User: What is the target here, and what are the two starting sequences?

Advisor: The target is a BRCT domain-containing protein from teleost fish, and the stretch used may be only one domain of it. BRCT domains are best known from proteins that handle DNA damage. The binder is a nanobody of 124 residues, and both chains are numbered sequentially as shown.

Target: EDPYGGSTDENTDAEAEQDHPIPDLPDFLNGKHFFLYGKFPNNDRRLLLRYIVAFNGVIEDYMTEKVQFVVTSEGWHSSFEDALVDNSNLCFVKPAWIYAINERQKMLPYQPYTVVP
Starting nanobody: QVQLVESVGGLVQPGDSLRLSCAASGPGVRLYDMAWFRQVPGKEREFVSHISRDGSTYYADSVEGRFTISRDSAKRTVYLQMNTLAPEDTAAYYCAAGDPEYLASFGYTRGISWGQGTLVTVSS

Predicted structure:
Amino acid sequence: EDPYGGSTDENTDAEAEQDHPIPDLPDFLNGKHFFLYGKFPNNDRRLLLRYIVAFNGVIEDYMTEKVQFVVTSEGWHSSFEDALVDNSNLCFVKPAWIYAINERQKMLPYQPYTVVP
Amino acid sequence: QVQLVESVGGLVQPGDSLRLSCAASGPGVRLYDMAWFRQVPGKEREFVSHISRDGSTYYADSVEGRFTISRDSAKRTVYLQMNTLAPEDTAAYYCAAGDPEYLASFGYTRGISWGQGTLVTVSS
Repeated sequence: EDPYGGSTDENTDAEAEQDHPIPDLPDFLNGKHFFLYGKFPNNDRRLLLRYIVAFNGVIEDYMTEKVQFVVTSEGWHSSFEDALVDNSNLCFVKPAWIYAINERQKMLPYQPYTVVP
Repeated sequence: QVQLVESVGGLVQPGDSLRLSCAASGPGVRLYDMAWFRQVPGKEREFVSHISRDGSTYYADSVEGRFTISRDSAKRTVYLQMNTLAPEDTAAYYCAAGDPEYLASFGYTRGISWGQGTLVTVSS
């Protein structure tokens, strides 16, 4: 049950990693693709980029079919509705979602953080 | 990714008018601002005109009053009406699209989509 210490001491080598890689980063946003849209106050664009990458999310430089989440500090705009006509899978979310994931150190549902009309 | 296709340019005489169009397609095109830039061979690409997603327009001093940027109601095509053309307007004209913040900063940032360019020649 517990005769094993940490992975470095427990050479129960059937399961030991061969080259002892760098520990995995938090993967809260793994598989999720983000586009940072528009103006962000207080240089938050840089902060958001850092958090999203740290949580294994992918920042897209371009709006592509891969983008699931558009992160924006701007309020709802008719162009968002136009974009949803073209791609109903987009979610427009506030930076607060990413900040909350960082503070809580766990994945949180995005729905409370959605940018709404 | 957004793709941009400019109309054919042309050879015109000083004082003539010419209208360029740029058709945009792809995901998220309606979120983007659009702009026109131009480049004389051997020189750096320079800003010509910008239209924001809300319809606000902005022009380089060298073209203000002569050129007009506009965008269709579907926000997929941008136009550049060029009046009173002069030999100094001879250049390759490029359509650009991108995030409002990056596009407004001029030029060379990642995340901007560019057309292939179209040549406008104003004979002397």

User: Which part of the target does the nanobody face, and how solid is this information?

Advisor: The site combines a greasy patch around Phe35, Tyr37, Met63, Phe80 and Phe92 with charged surroundings: Asp61, Glu74, Asp82 and Asp86 are acidic, while Arg45 is basic. In the starting model, the nanobody's CDR1 lies across the patch with Leu31, its CDR2 sends Arg53 to Tyr37 and Glu74, and its CDR3 reaches Arg45 through Asp99. Structures and outcomes alike are model-based predictions, and no experiment has tested them.

User: The first candidate makes two changes to the nanobody: Arg30→Ser in CDR1 and Ala104→Leu in CDR3. Arg30 pairs with the target's Asp82 and Asp86. What happens?

Advisor: The pair is computed to be favorable, so this candidate becomes the parent. Ser30 gives up both salt bridges, but its side chain hydrogen-bonds to the backbone of the target's Ser79 and Ala83. Residue 104 has no steady target contact before or after. A small polar side chain probably suits this spot, though the two changes were not separated.

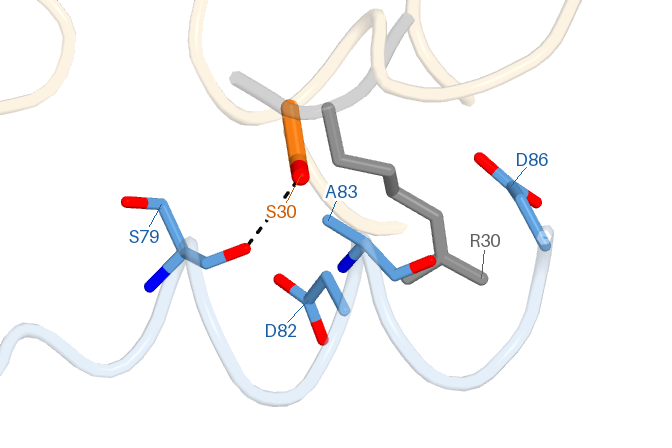
Arg30→Ser near the target's Ser79, Asp82, Ala83 and Asp86, with the old side chain in gray, the new one in orange and target residues in blue. Dashes in these pictures mark polar contacts in a single prediction; only those that persist from model to model count as bonds in the text.

User: Next, Ser30→Gly in CDR1 comes together with Arg53→Asn in CDR2. Is that an improvement on the parent?

Advisor: No, it is far less likely to bind, by the model, and the parent stays. In the parent, Ser30 holds the target's Ser79 and Ala83, while Arg53 hydrogen-bonds to Tyr37 and Ser79, packs against His77 and pairs with Glu74. The model finds no reliable placement for the candidate, so its new contacts can't be read. One likely factor is that asparagine lacks the positive charge that Glu74 attracts, but the blame can't be divided.

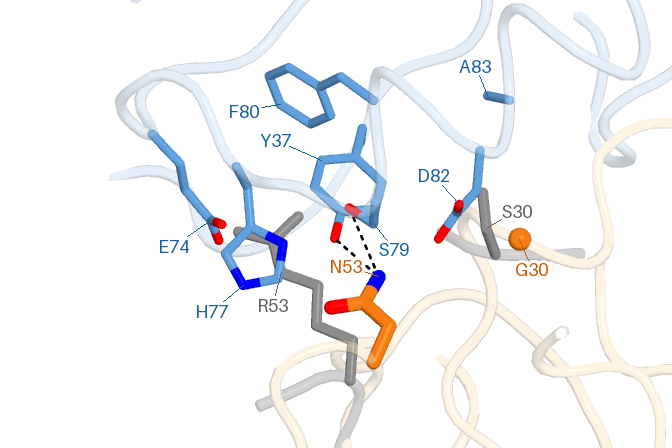
Ser30→Gly and Arg53→Asn, with target residues including Tyr37, Glu74, His77, Ser79 and Asp82.

User: What about Leu31→Glu in CDR1 with Gly111→Leu in CDR3?

Advisor: Predicted binding is much weaker, and the parent is kept. Leu31 sits in the greasy patch, against the target's Tyr37, Met63, Phe80, Ala83 and Phe92; Gly111 only grazes Asp61 and Tyr62. Again the model can't settle on a pose. A charged glutamate is probably a poor match for those greasy neighbors, although the leucine at 111 may also contribute.

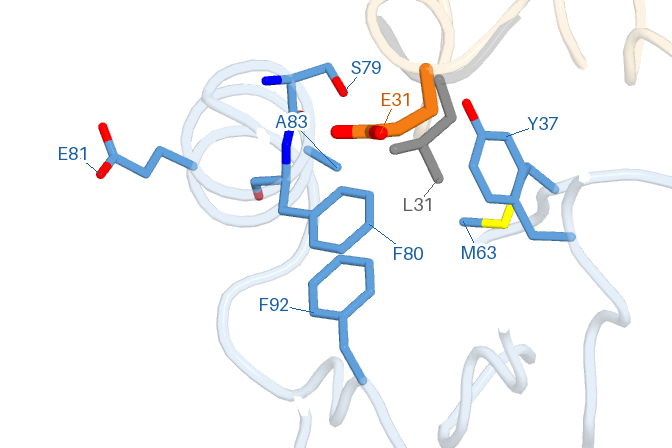
Leu31→Glu laid onto the parent's pose, near the target's Tyr37, Met63, Phe80 and Phe92.

User: The next candidate changes two CDR1 positions, Pro27→Glu and Ser30→His. Pro27 packs against the target's Thr64. How does it do?

Advisor: It is inferior by the score, and by a wide margin, so the parent holds. Yet both new side chains find partners on the target: Glu27 touches Met63, Thr64 and Glu65 and hydrogen-bonds to Asn87, while His30 packs on Asp82 and Ala83 and hydrogen-bonds to Asp86. Elsewhere, the binder's Gly28 loses its backbone hydrogen bond to Asp86, and its Glu101 loses a salt bridge with Arg45. Placing Glu27 beside the target's Glu65 puts like charges together, which may hurt, but the contacts don't fully explain so large a drop.

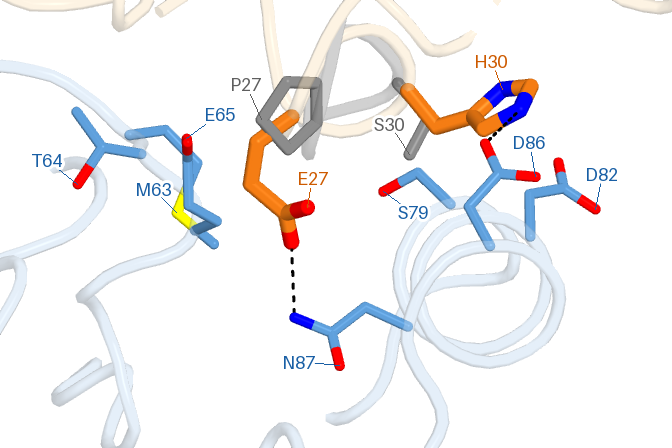
Pro27→Glu and Ser30→His near the target's Thr64, Glu65, Asp82, Asp86 and Asn87.

User: Leu31→Arg, then, a positive charge at that CDR1 position, together with Glu101→Trp in CDR3?

Advisor: This is computed to be strongly unfavorable, and the parent is unchanged. No dependable pose emerges. Arginine, like glutamate before it, would bring a charge to the greasy patch that Leu31 fills. Tryptophan also removes the negative charge with which Glu101 pairs with the target's Arg45. Either change could be responsible.

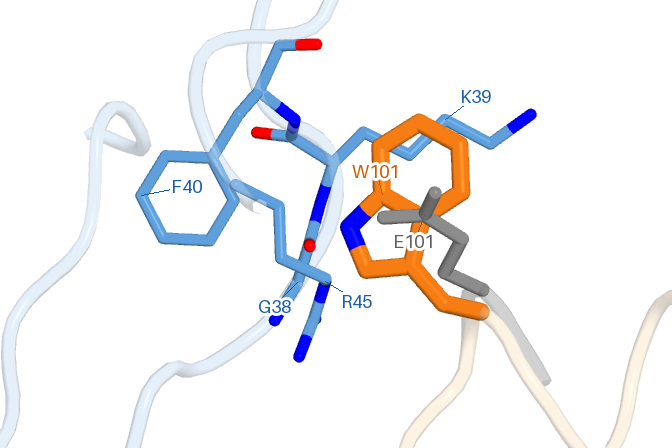
Glu101→Trp laid onto the parent's pose, near the target's Gly38, Lys39, Phe40 and Arg45.

User: Now a single change in CDR3: Asp99→Gln. Asp99 hydrogen-bonds to the backbone of the target's Gly38 and forms a salt bridge with Arg45. Does losing the charge matter?

Advisor: The candidate is superior by the score and becomes the new parent. Gln99 swaps the salt bridge for a hydrogen bond to Arg45, keeps the bond to Gly38's backbone, and adds one to Leu36's backbone as well as packing on Tyr37. The binder's Pro100 no longer packs on Tyr37. The longer, uncharged amide probably gains more from these neighbors than it loses in charge.

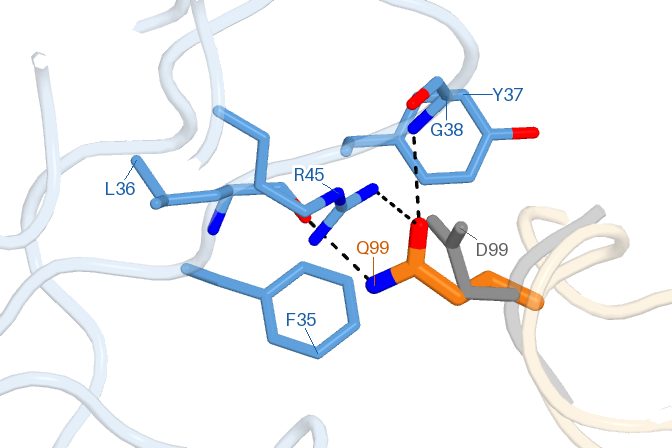
Asp99→Gln near the target's Leu36, Tyr37, Gly38 and Arg45.

User: Two more CDR3 changes go onto that parent: Thr109→Ala and Gly111→Ser. What is the prediction?

Advisor: Predicted binding is weaker, so the parent remains. Residue 109 has no steady target contact either way. Ser111 gains a hydrogen bond to the backbone of the target's Asp61, and the binder's Arg110 gains a backbone hydrogen bond to Tyr62. On contacts alone this looks like a gain, so they don't explain the result.

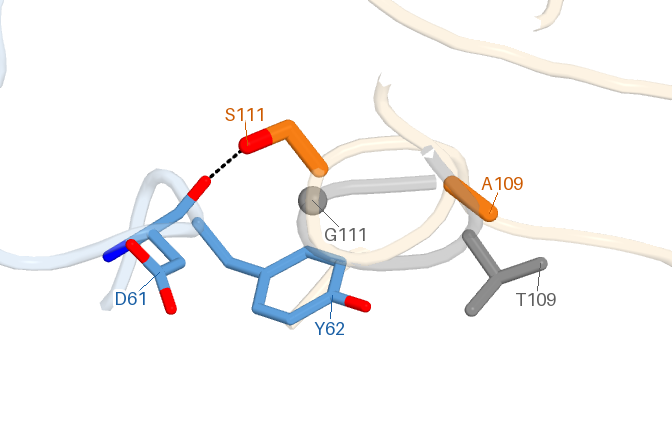
Thr109→Ala and Gly111→Ser near the target's Asp61 and Tyr62.

User: And Phe106→Tyr, alone, in CDR3?

Advisor: It comes out about level with the parent, which is retained. Neither phenylalanine nor tyrosine steadily touches the target here, which fits the lack of any real effect.

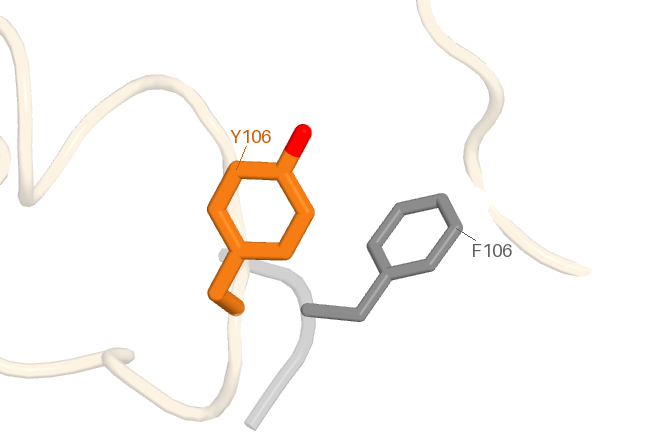
Phe106→Tyr, with the old binder laid onto the new pose; no target residue is close enough to be drawn.

User: Arg53→Lys in CDR2 keeps the positive charge. Is that enough?

Advisor: Not by the model, which finds the candidate less likely to bind; the parent stays. Lys53 still hydrogen-bonds to and packs on the target's Tyr37, but the salt bridge with Glu74, the hydrogen bond to Ser79 and the packing on His77 all go. The binder's Tyr102 also loses its hydrogen bond to Arg45. Arginine's larger, flatter head group can probably serve more partners at once than lysine's single amine.

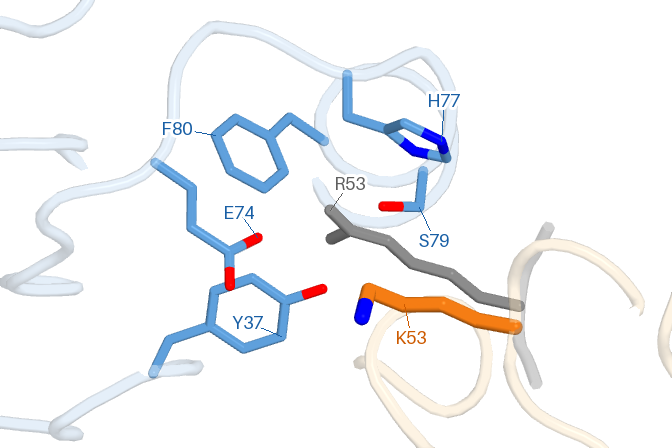
Arg53→Lys near the target's Tyr37, Glu74, His77 and Ser79.

User: What if Gln99→Asp restores the original CDR3 residue, alongside Arg110→Ser?

Advisor: The pair is computed to be unfavorable, and the parent is kept. Asp99 regains the salt bridge with the target's Arg45 but loses the hydrogen bond to Leu36's backbone. Ser110 keeps a hydrogen bond to Asp61 but can't replace Arg110's salt bridge with it. Both losses may matter. The result agrees with the earlier single change at 99, but doesn't isolate either residue.

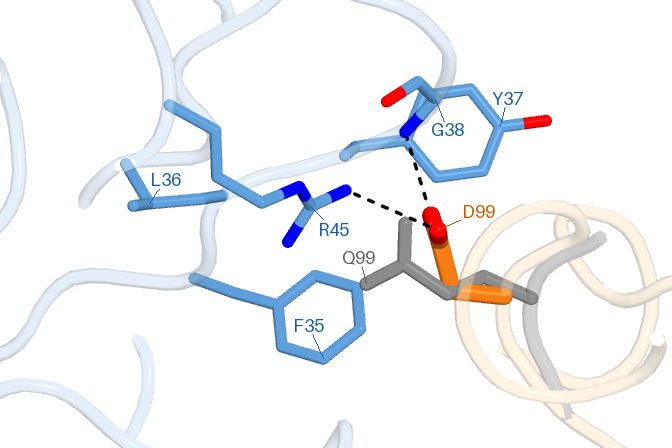
Gln99→Asp near the target's Leu36, Tyr37, Gly38 and Arg45.

User: Next come Tyr58→Arg in CDR2 and Gly98→Ala in CDR3, neither of which steadily contacts the target. Do they do anything?

Advisor: Yes, predicted binding is stronger, and this candidate takes over as the parent. The new residues don't steadily touch the target either. The binder's Pro100 regains its packing on Tyr37, while Arg110 stops packing on Asp61. Those small shifts don't explain the gain, and it can't be assigned to one change.

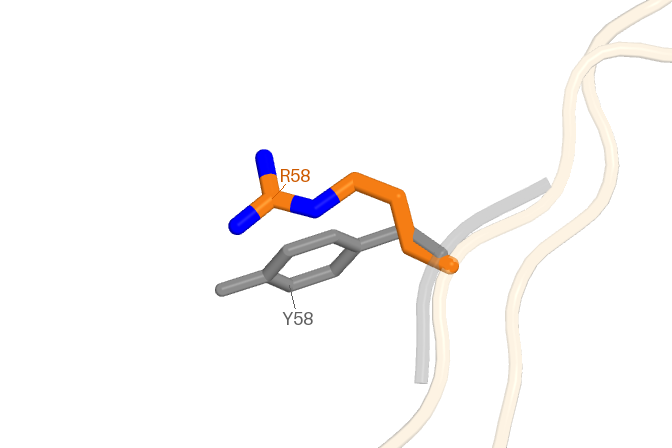
Tyr58→Arg in CDR2; no target residue is close enough to be drawn.

User: Gly111 returns, this time as a single change to Ile. In this parent, its backbone hydrogen-bonds to the target's Tyr62. What follows?

Advisor: The candidate is far inferior by the score, so the parent stands. Ile111 has no steady target contact. The neighboring Ile112 now packs on Tyr62, but Gln99 loses its packing on Tyr37 and its hydrogen bond to Gly38's backbone. A bulky side chain probably disturbs this part of CDR3, where glycine takes up almost no room.

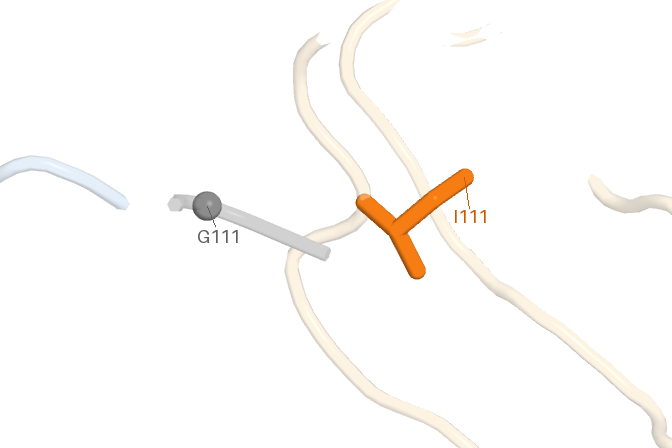
Gly111→Ile, with the old binder laid onto the new pose; no target residue is close enough to be drawn.

User: Pro100→Ala trims the CDR3 side chain that packs on the target's Tyr37. What does that cost?

Advisor: Almost nothing, by the model: the candidate scores about the same, and the parent is retained. Ala100 makes no steady target contact, so the proline's packing on Tyr37 seems to contribute little.

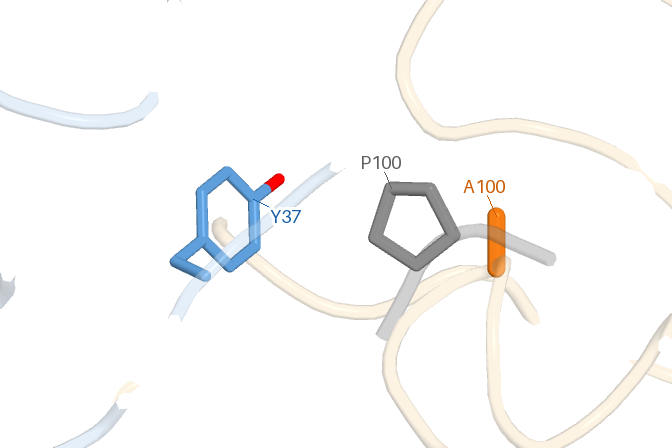
Pro100→Ala near the target's Tyr37.

User: How about Gly28→Glu in CDR1 with Gln99→Leu in CDR3?

Advisor: This candidate is much less likely to bind, by the model, and the parent is unchanged. In the parent, Gly28's backbone hydrogen-bonds to the target's Asp86, and Gln99 hydrogen-bonds to Arg45 and to the backbone of Leu36 and Gly38. The candidate has no trustworthy pose. Leucine can't make Gln99's side-chain hydrogen bonds, and glutamate would put a negative charge near Asp86; either could plausibly hurt.

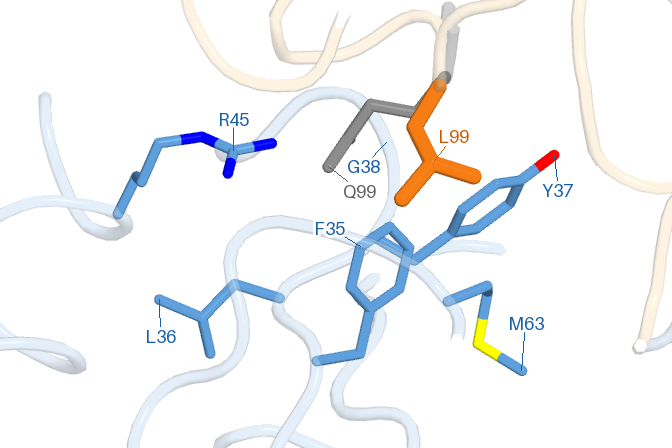
Gln99→Leu laid onto the parent's pose, near the target's Phe35, Leu36, Tyr37, Gly38 and Arg45.

User: And Ser30→Asn in CDR1 with Ser113→Trp in CDR3?

Advisor: Predicted binding is weaker, and the parent keeps its place. Asn30 hydrogen-bonds to the target's Asp82 instead of the backbone of Ser79 and Ala83. Trp113 packs on Tyr62, but the binder's Gln1 loses its own packing there, and Arg53 loses its hydrogen bond to Ser79. The new contacts may simply not repay the lost ones, and the two changes can't be told apart.

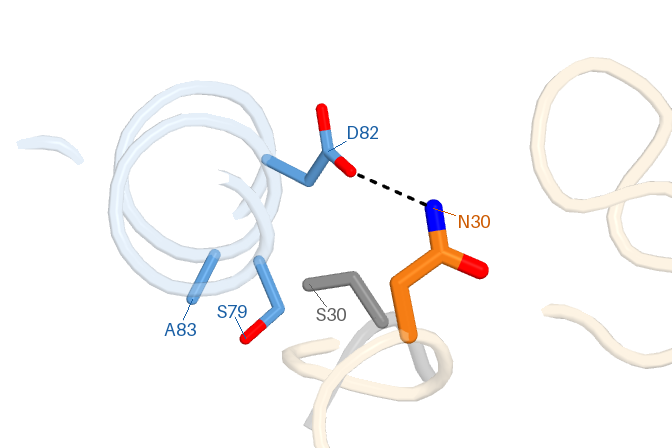
Ser30→Asn near the target's Ser79, Asp82 and Ala83.

User: Which design is best overall, then?

Advisor: It is the parent that carries Arg30→Ser, Ala104→Leu, Asp99→Gln, Tyr58→Arg and Gly98→Ala. It is predicted to be far better than the start, with a confidently modelled interface.

Final nanobody: QVQLVESVGGLVQPGDSLRLSCAASGPGVSLYDMAWFRQVPGKEREFVSHISRDGSTRYADSVEGRFTISRDSAKRTVYLQMNTLAPEDTAAYYCAAAQPEYLLSFGYTRGISWGQGTLVTVSS

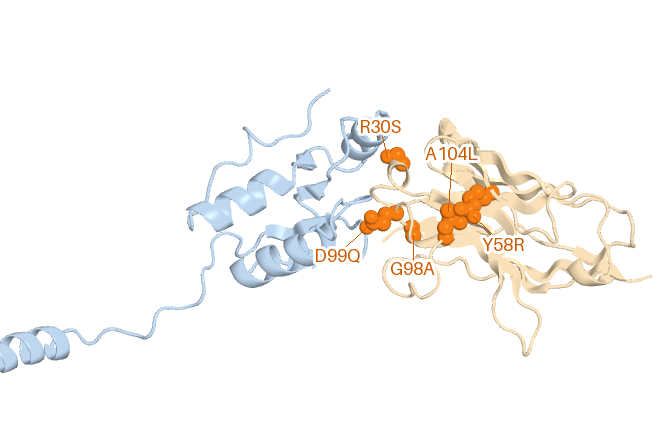
The whole final complex, with the target in pale blue, the nanobody in pale orange and the side chains that differ from the start as orange spheres.

User: What does this target want from a binder?

Advisor: The predictions favor a greasy side chain at binder position 31, to fill the patch around the target's Tyr37, Met63 and Phe80. Both charged replacements did very badly, though each had a companion change. Position 53 favors arginine, which reaches Tyr37, His77, Ser79 and Glu74 together; lysine alone was worse.

Position 99 favors glutamine, an uncharged side chain that can hydrogen-bond to Arg45 and the nearby backbone. Its gain over aspartate was seen in isolation, while leucine's failure came with another change. At position 30, serine is the best residue tried. Glycine, histidine and asparagine all lost ground, but always in pairs, so that lesson is softer.

Glycine is the safest choice at 111: isoleucine alone was far worse, and leucine and serine also fell short in combination. Position 100 tolerates alanine, and 106 accepts tyrosine. Avoid charge in the greasy patch, bulk at 111 and, more tentatively, new acidic side chains near the target's Glu65 and Asp86. Finally, a count of contacts is not a verdict: some candidates gained contacts and still scored worse, while the changes at 58 and 98 helped together without touching the target.